# Designing a minibinder against a ChrR-like cupin

A lysine flanked by two histidines sits on a strand of the target, a bacterial ChrR-like cupin domain-containing protein. The site around it takes in neighbouring loops and a short helix near the end of the chain. The binder is a helical miniprotein of 87 residues.

Target sequence: MSSNVVPEQTQTHHMPEYRRPEDMEWEMGRFKNKTKFLFHTRAERPTEPNAGFLRYEPGAGFRLHKHDFAQVWYVIEGEFNMGGKMYGPGTVVFHPDPHIEEALSTETGGTLFFVQYQGPTTGGRPVYDGRMNIQGEPPAITEQDLEH

Starting binder: GEMSEEEREAARQRLATLILNYLRKNGVDAESFRPTLAEAFRQFPKLTLNQAQIALYDILDALGIPHDLEEDIMDIFYNFWKKYGLR

Structure prediction before any mutation:
């Protein structure tokens, strides 16, 4: 029958936070793109998203990979090959949780806006540690390291 | 030159070994799945690179491999595929 359980409500109010991208520096991302993470998911509020920008130089891109979170992109500038098809400014991309991120390339270079949030299916959080770490150099993996 | 089938099989076994060694270095003993990986790599030449990557993700998910290690394994696979082709 219908559920009589009402989720517990928290009456906490937070103020909006504002970021101007021009006040921030671009940082190197995992695939040698540039990033500005305006907002990060937080351990104390794990369902709140990352949000920011990805910038690509002409000729840049990344290979197919997987995420255990959801995200939305908005193409601000440039032309992108995504999964074999071309997309330009104004394109919106939704990546369900979990998703295959198709390979991306761009001859023009360009800029994307993104929002990444905790996966409603997997529970995965868009936290970048190890190889996904946006604040540190990932561990080096060489053929020499792998042959022992 | 083109690799013989014996050389291709040796490359597939080497890839499985690289992956399993990396997992062991990171605390995951998956040696019992070597035959599964080797058989998968024998089937991968029938796939596009994208299809092979998705298939490998499905295998690693079934094995319960943590996401960060999954991405590391995919880097190993991708670089090996680009270098040797496995075809």
């Amino acid at each position: 029958m219908s559920s009589n359980v009402v989720p517990e409500q928290t009456q906490t109010h937070h103020m909006p936070e504002y970021r101007r991208p021009e006040d921030m520096e671009w940082e190197m991302g995992r695939f040698k793109n540039k990033t500005k993470f305006l907002f990060h998911t937080r351990a104390e509020r794990p369902t709140e998203p990352n949000a920011g920008f990805l910038r690509y130089e002409p000729g840049a891109g990344f290979r197919l990979h997987k995420h255990d979170f959801a995200q939305v992109w908005y193409v601000i500038e440039g032309e992108f090959n995504m999964g074999g098809k071309m997309y330009g400014p104004g394109t919106v991309v939704f990546h369900p949780d979990p998703h295959i991120e198709e390979a991306l390339s761009t001859e023009t270079g360009g800029t994307l806006f993104f929002v990444q949030y905790q996966g409603p299916t997997t529970g995965g959080r868009p936290v970048y540690d190890g190889r996904m770490n946006i604040q540190g150099e990932p561990p080096a993996i060489t053929e020499q390291d792998l042959e022992h | 030159g083109e690799m013989s089938e014996e050389e291709r099989e040796a490359a597939r076994q080497r890839l499985a070994t690289l992956i399993l060694n990396y997992l062991r270095k990171n605390g995951v003993d998956a040696e019992s799945f070597r035959p599964t990986l080797a058989e998968a790599f024998r089937q991968f030449p029938k796939l596009t690179l994208n299809q092979a990557q998705i298939a490998l993700y499905d295998i690693l998910d079934a094995l319960g491999i943590p996401h960060d290690l999954e991405e590391d394994i995919m880097d190993i696979f991708y670089n090996f595929w680009k270098k040797y082709g496995l075809r």

All structures and outcomes here are computed predictions of binding, and none is measured.

At the start, the binder's helix 3 lies against target Leu64, His65, Lys66 and Ile100. Helix 4 meets target Arg30, Arg63, Lys66 and Arg131, while helix 1 touches target Leu146. Every mutation is in the binder. Each mutant is made from, and compared with, the best design so far, called the incumbent.

## N50R + M74V

Q: What do N50R and M74V do to the starting design?

A: The mutant ranks about the same and is not kept. On helix 3, binder residue 50 trades packing on target Leu64 for a salt bridge with target Glu102. On helix 4, the shorter Val74 loses methionine's contact with target Arg63, and binder Asp75 loses its bridge to target Arg131. Gains and losses may cancel.

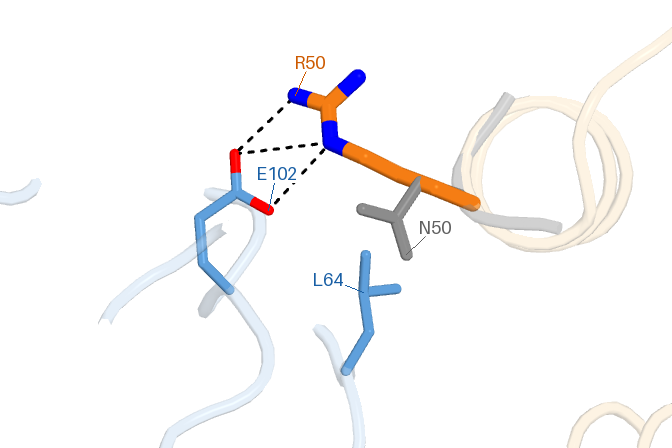
N50R beside target Leu64 and Glu102, with the old side chain in gray, the new one in orange and target residues in blue. Throughout, dashed lines are the polar contacts of just the one model drawn; the discussion ignores those that don't recur across predictions.

## Q53R

Q: How does the design respond to Q53R?

A: It ranks worse. Binder Gln53 packs on target Leu64, but with arginine the model cannot place the binder reliably. A long, positive side chain may be unwelcome this near target Arg63.

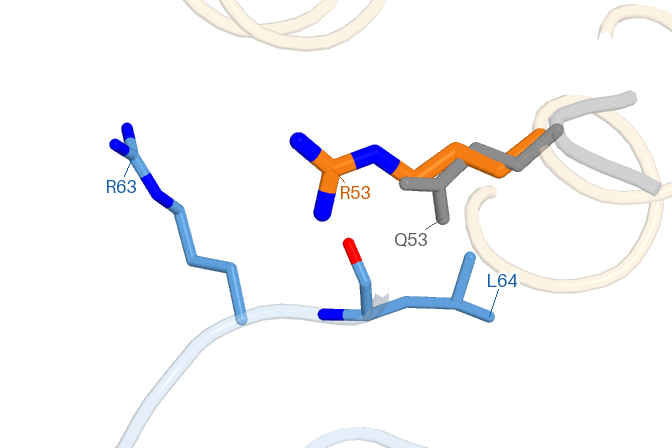
Q53R with target Arg63 and Leu64.

## I54V + Y57Q

Q: What follows from I54V and Y57Q on helix 3?

A: Computed binding goes down, and the pose becomes uncertain. Binder Ile54 and Tyr57 both rest on target Leu64 and Ile100, and the tyrosine also lies along target His65 and Lys66, hydrogen-bonding to the lysine's backbone. Shrinking both probably leaves this partly hydrophobic surface poorly covered.

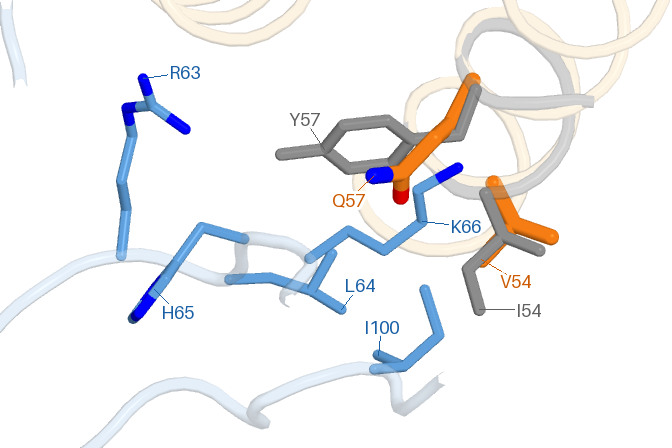
I54V and Y57Q, laid onto the earlier design's pose, with target Leu64, His65, Lys66 and Ile100.

## Q53K

Q: Where does Q53K leave the design?

A: Predicted affinity is lower. No dependable pose emerges to replace the packing of binder Gln53 on target Leu64. Lysine and arginine fare alike, which suggests that positive charge suits this position poorly.

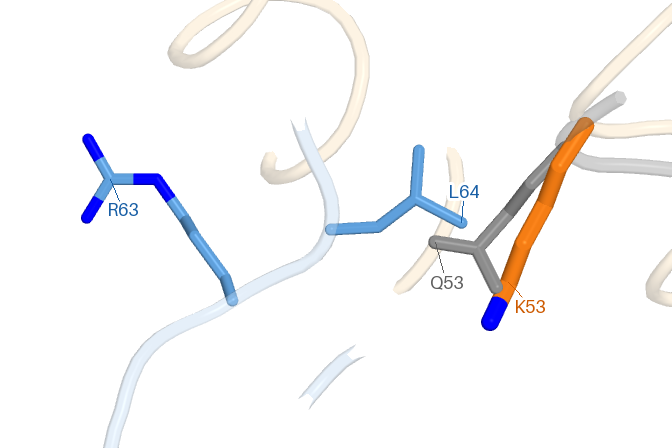
Q53K with target Arg63 and Leu64.

## E71H

Q: What is the effect of E71H on helix 4?

A: Computed binding is essentially unchanged, so the starting design remains the incumbent. Binder Glu71 has a salt bridge to target Arg30 and a hydrogen bond to the backbone of target Lys66. Histidine gives up both and packs on target His65, so a negative charge appears to be optional here.

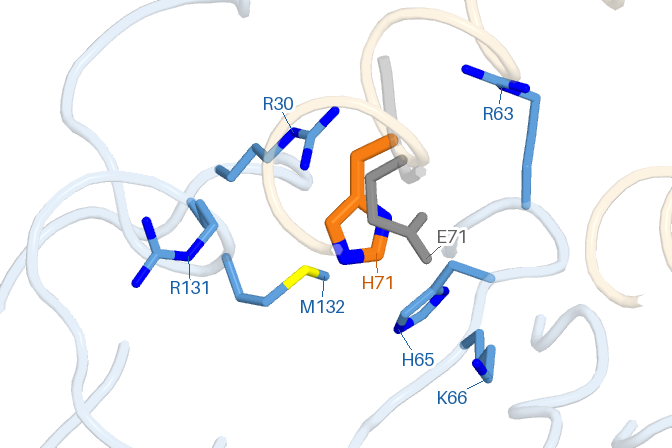
E71H with target Arg30, His65 and Lys66.

## N50R + E71N

Q: How do N50R and E71N fare together?

A: The mutant ranks better and becomes the incumbent. Binder Arg50 again leaves target Leu64 to bridge with Glu102. Binder Asn71 lacks the bridge to target Arg30, but its amide keeps the hydrogen bond to the Lys66 backbone. Binder His67 moves its own hydrogen bond from that backbone to target Asp68. Neither mutation is tried alone, so the gain belongs to the pair.

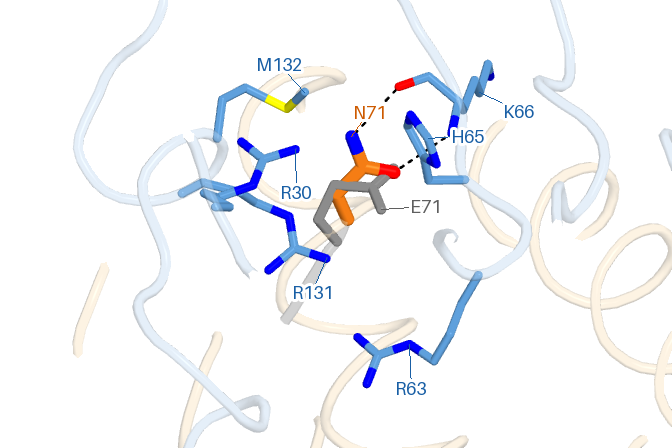
E71N with target Arg30, His65 and Lys66.

## E70K + D72E

Q: What happens with E70K and D72E?

A: Predicted affinity falls sharply, and no trustworthy pose remains. In the incumbent, binder Glu70 pairs with target Lys66, and binder Asp72 with target Arg131. D72E only lengthens an acid, whereas E70K sets lysine against lysine. The charge reversal is the likelier cause, though the two are not separated.

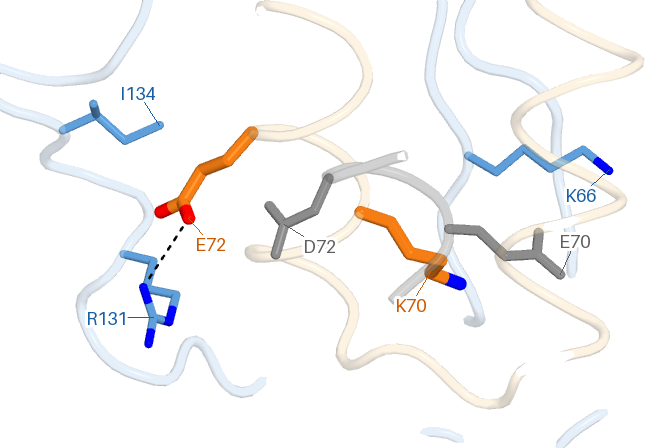
E70K and D72E with target Lys66 and Arg131.

## E70L + F80D

Q: What comes of E70L with F80D?

A: The mutant ranks far worse, with its placement in doubt. Leucine at binder position 70 cannot form the salt bridge to target Lys66. Binder Phe80 has no lasting contact with the target, but exchanging its ring for a charge could disturb the binder's own packing. Either change may contribute.

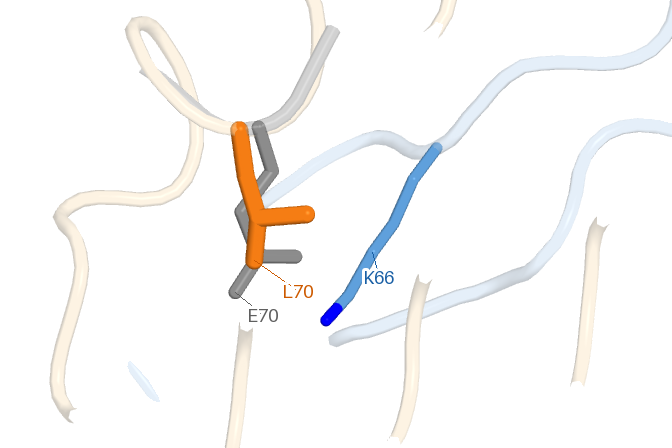
E70L, laid onto the earlier design's pose, with target Lys66.

## N71K

Q: How does N71K compare with the incumbent?

A: Computed binding goes down. Binder Asn71's hydrogen bond to the target Lys66 backbone disappears, and the new lysine sits close to target Arg30. Fresh contacts from helix 1 do not compensate. Since the histidine mutant loses that bond without cost, repulsion between like charges is the more plausible explanation.

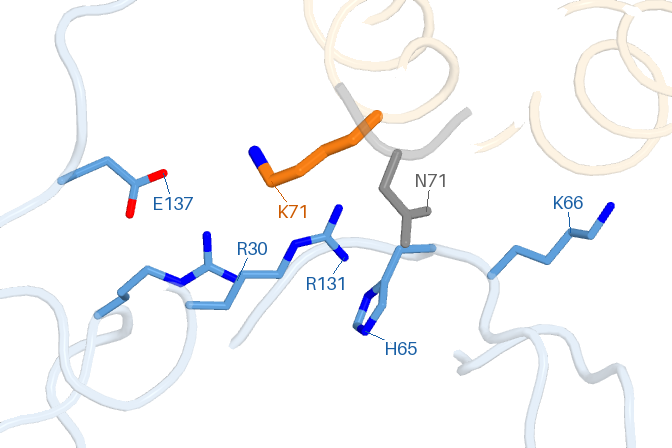
N71K with target Arg30, His65 and Lys66.

## L18Y + Q53F

Q: What do two new aromatic rings, L18Y and Q53F, bring?

A: The modelled interface deteriorates. Binder Tyr18 spreads from target Leu146 onto Ile141 and Asp145, and binder Phe53 touches target Arg63 as well as Leu64. However, the pose shifts and binder Tyr57 comes off target Ile100. The extra bulk may gain local contact at the expense of overall fit.

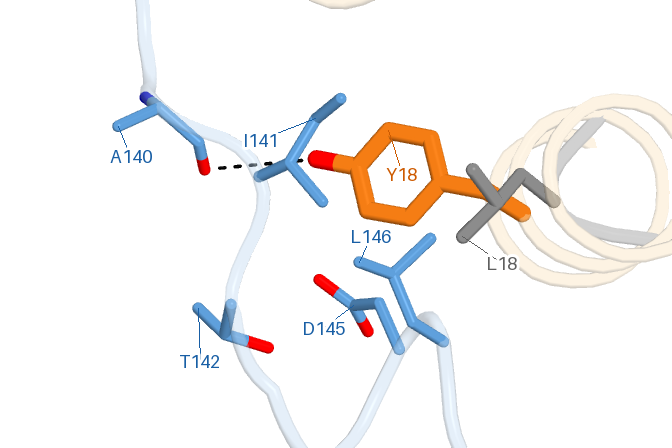
L18Y with target Ile141, Asp145 and Leu146.

## Y57Q + E70Y

Q: What is the result of pairing Y57Q with E70Y?

A: Predicted affinity is much lower, and the model settles on no convincing pose. The pair removes binder Tyr57's ring, which lies along target Lys66 and bonds to its backbone, and binder Glu70's acid, which meets its charge. Losing both kinds of hold on that lysine plausibly explains the drop.

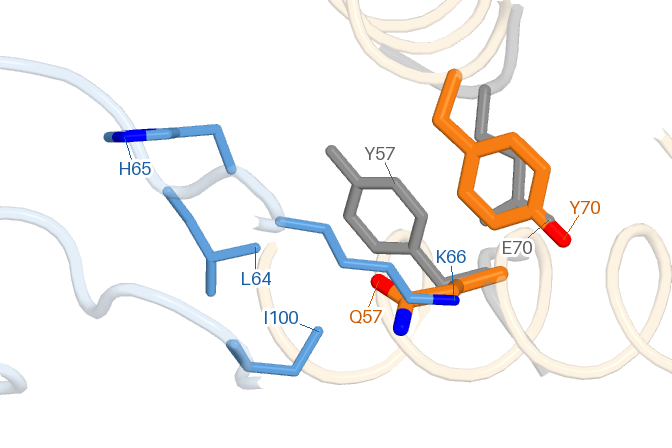
Y57Q and E70Y, laid onto the earlier design's pose, with target Leu64, His65, Lys66 and Ile100.

## D75P

Q: What does D75P do within helix 4?

A: It ranks worse. Binder Asp75 forms a salt bridge with target Arg63, which proline only grazes. The pose moves, and binder Leu18 parts from target Leu146. Proline also lacks the backbone NH that a helix uses, so distortion may add to the loss of charge.

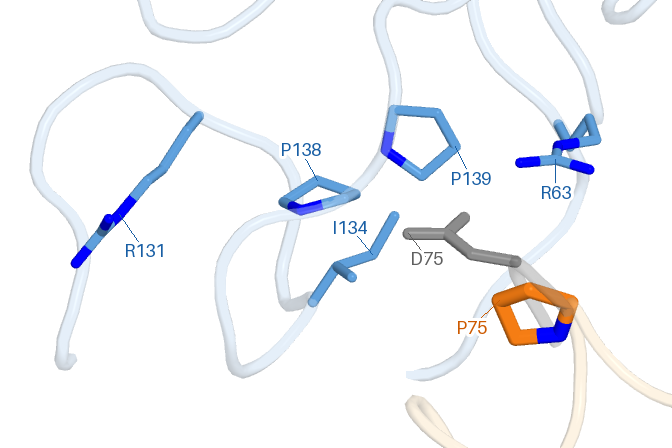
D75P with target Arg63 and Arg131.

## Y78E

Q: How does Y78E change the prediction?

A: Predicted affinity rises sharply, and this mutant is the new incumbent. Binder Tyr78 only packs on target Arg63, whereas glutamate keeps the packing and adds a salt bridge. Elsewhere, binder Lys83 pairs with target Glu143 and binder Lys25 bonds to the target His148 backbone, although binder Lys82 comes near the like-charged Arg63. The mutation stands alone, and charge pairing with Arg63 is the likeliest source of its gain.

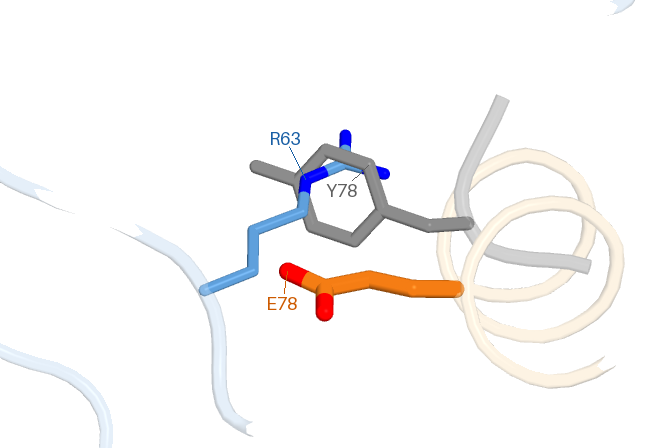
Y78E with target Arg63.

## D75W + E78D

Q: What happens when D75W accompanies E78D?

A: Computed binding goes down. Both binder positions lose their salt bridges to target Arg63. Trp75 packs on that arginine and on target Glu137 and Pro138, while Asp78 keeps its charge but seems too short to pair in this pose. The binder shifts, and helix 1 loses contacts with target Glu143 and Leu146.

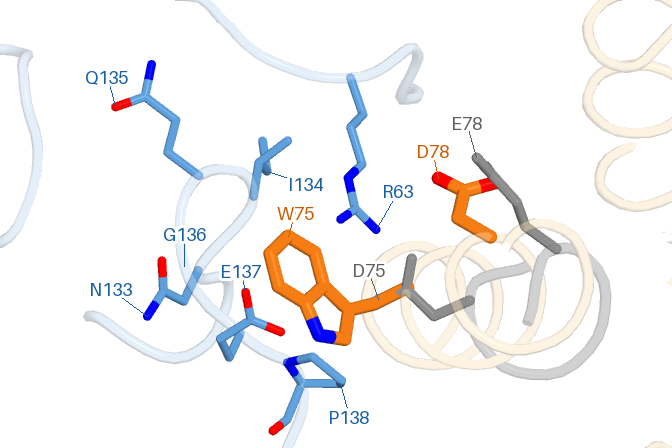
D75W and E78D with target Arg63, Glu137 and Pro138.

## H67I + Y84H

Q: Where do H67I and Y84H take the design?

A: The modelled interface improves, and both mutations are carried forward. Binder residue 67 gives up its hydrogen bond to target Asp68 and packs more broadly, across target Lys66, His67 and Asp68. Binder His84 keeps tyrosine's hydrogen bond to target Glu143 without the packing, and binder Lys83's bridge to Glu143 is lost. Isoleucine's wider nonpolar contact may help, but its share is not isolated.

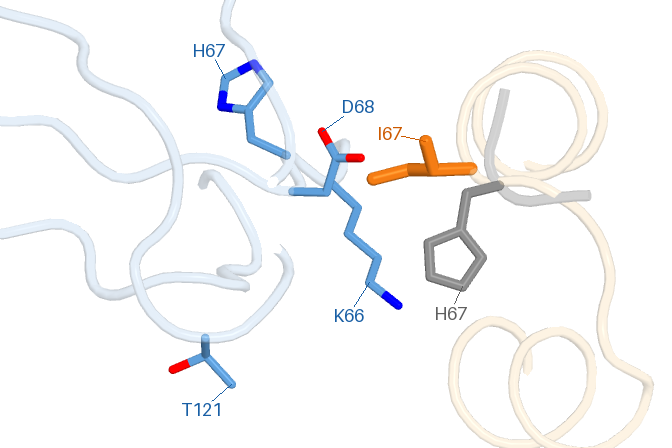
H67I with target Lys66, His67 and Asp68.

## K25F

Q: What is the effect of K25F on helix 1?

A: Predicted affinity falls. Binder Lys25 lays its chain on target Leu146 and hydrogen-bonds to the backbone of His148, the target's last residue. Phenylalanine keeps neither contact. This spot seems to suit a flexible chain with a polar tip.

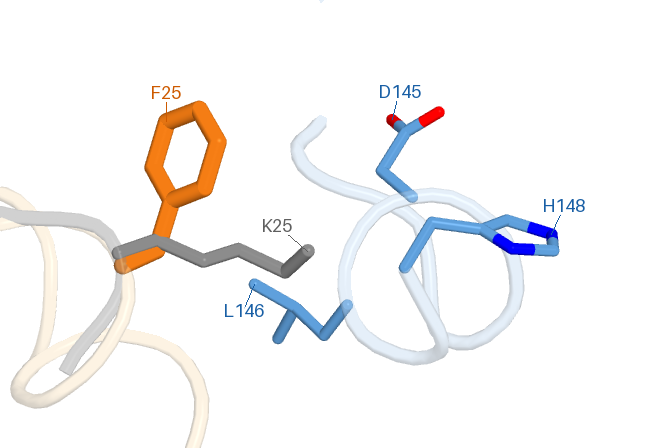
K25F with target Leu146 and His148.

## E78Q

Q: How does the design take E78Q?

A: The mutant ranks worse. Binder Gln78 still packs on target Arg63 and gains a hydrogen bond to the target Leu64 backbone, but the salt bridge is gone. Glutamine is nearly the same shape as glutamate, so the comparison points to the value of the charge.

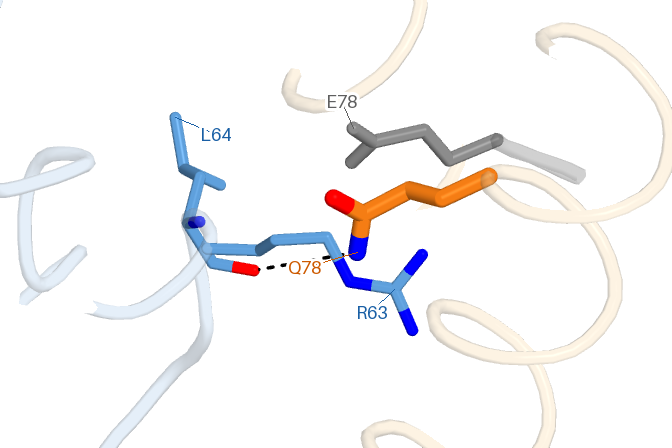
E78Q with target Arg63 and Leu64.

## Y22F + Q53Y

Q: What do Y22F and Q53Y do together?

A: Computed binding goes down steeply. Binder residue 22 still packs on target Leu146, and binder residue 53 on target Leu64, so their own contacts do not explain the drop. Nearby, binder Tyr57 switches its hydrogen bond from the target Lys66 backbone to Arg63, and binder Asn79 loses its bond to Arg63. A ring at position 53 may unsettle its neighbours, though Y22F could also contribute.

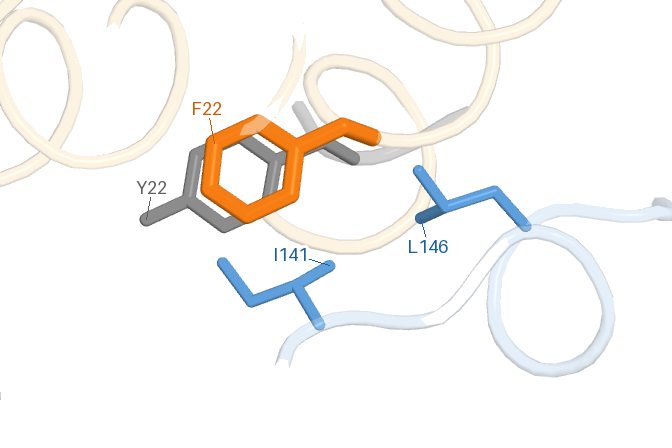
Y22F with target Ile141 and Leu146.

## The design with N50R + H67I + E71N + Y78E + Y84H

The best design overall carries these five mutations. It ranks far better than the start, and its interface is predicted with confidence.

Final binder: GEMSEEEREAARQRLATLILNYLRKNGVDAESFRPTLAEAFRQFPKLTLRQAQIALYDILDALGIPIDLENDIMDIFENFWKKHGLR

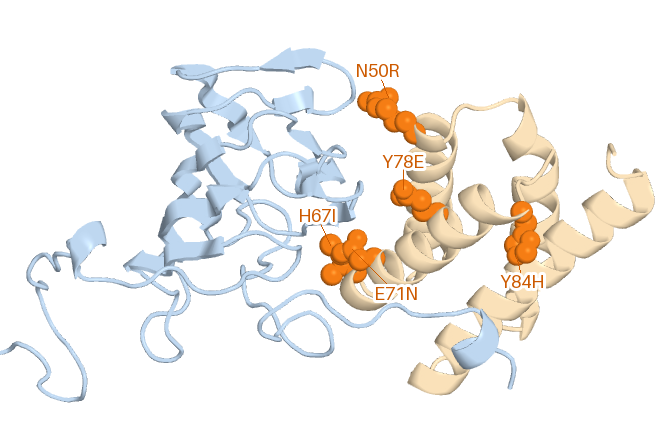
The final complex, with the target in pale blue, the binder in pale orange and side chains that differ from the start as orange spheres.

## What this target wants

Above all, the predictions favor acids facing the target's positive residues. Target Arg63 is best served by binder Asp75 and Glu78, and position 78 appears to need both glutamate's charge and its reach. Binder Asp72 and Asp75 pair with target Arg131, and binder Asp61 and Glu70 with target Lys66. Every mutant that replaces Glu70 ranks far worse, although each carries a second mutation.

Around target Lys66, the predictions also favor keeping binder Tyr57, which combines a broad ring with a hydrogen bond to the target's backbone. Binder Gln53 is preferred beside target Leu64. Binder Asn71, Ile67, His84 and Arg50, the last facing target Glu102, all belong to improving pairs, so their individual worth remains open.

At the end of the target's chain, binder Leu18, Tyr22 and Ile76 provide hydrophobic cover for Leu146, and binder position 25 does better with lysine than with phenylalanine.

The predictions argue against positive charge at binder positions 53 and 71, and probably at 70. They also disfavor proline at 75 and, on the evidence of paired mutations, large rings at 53 and 75.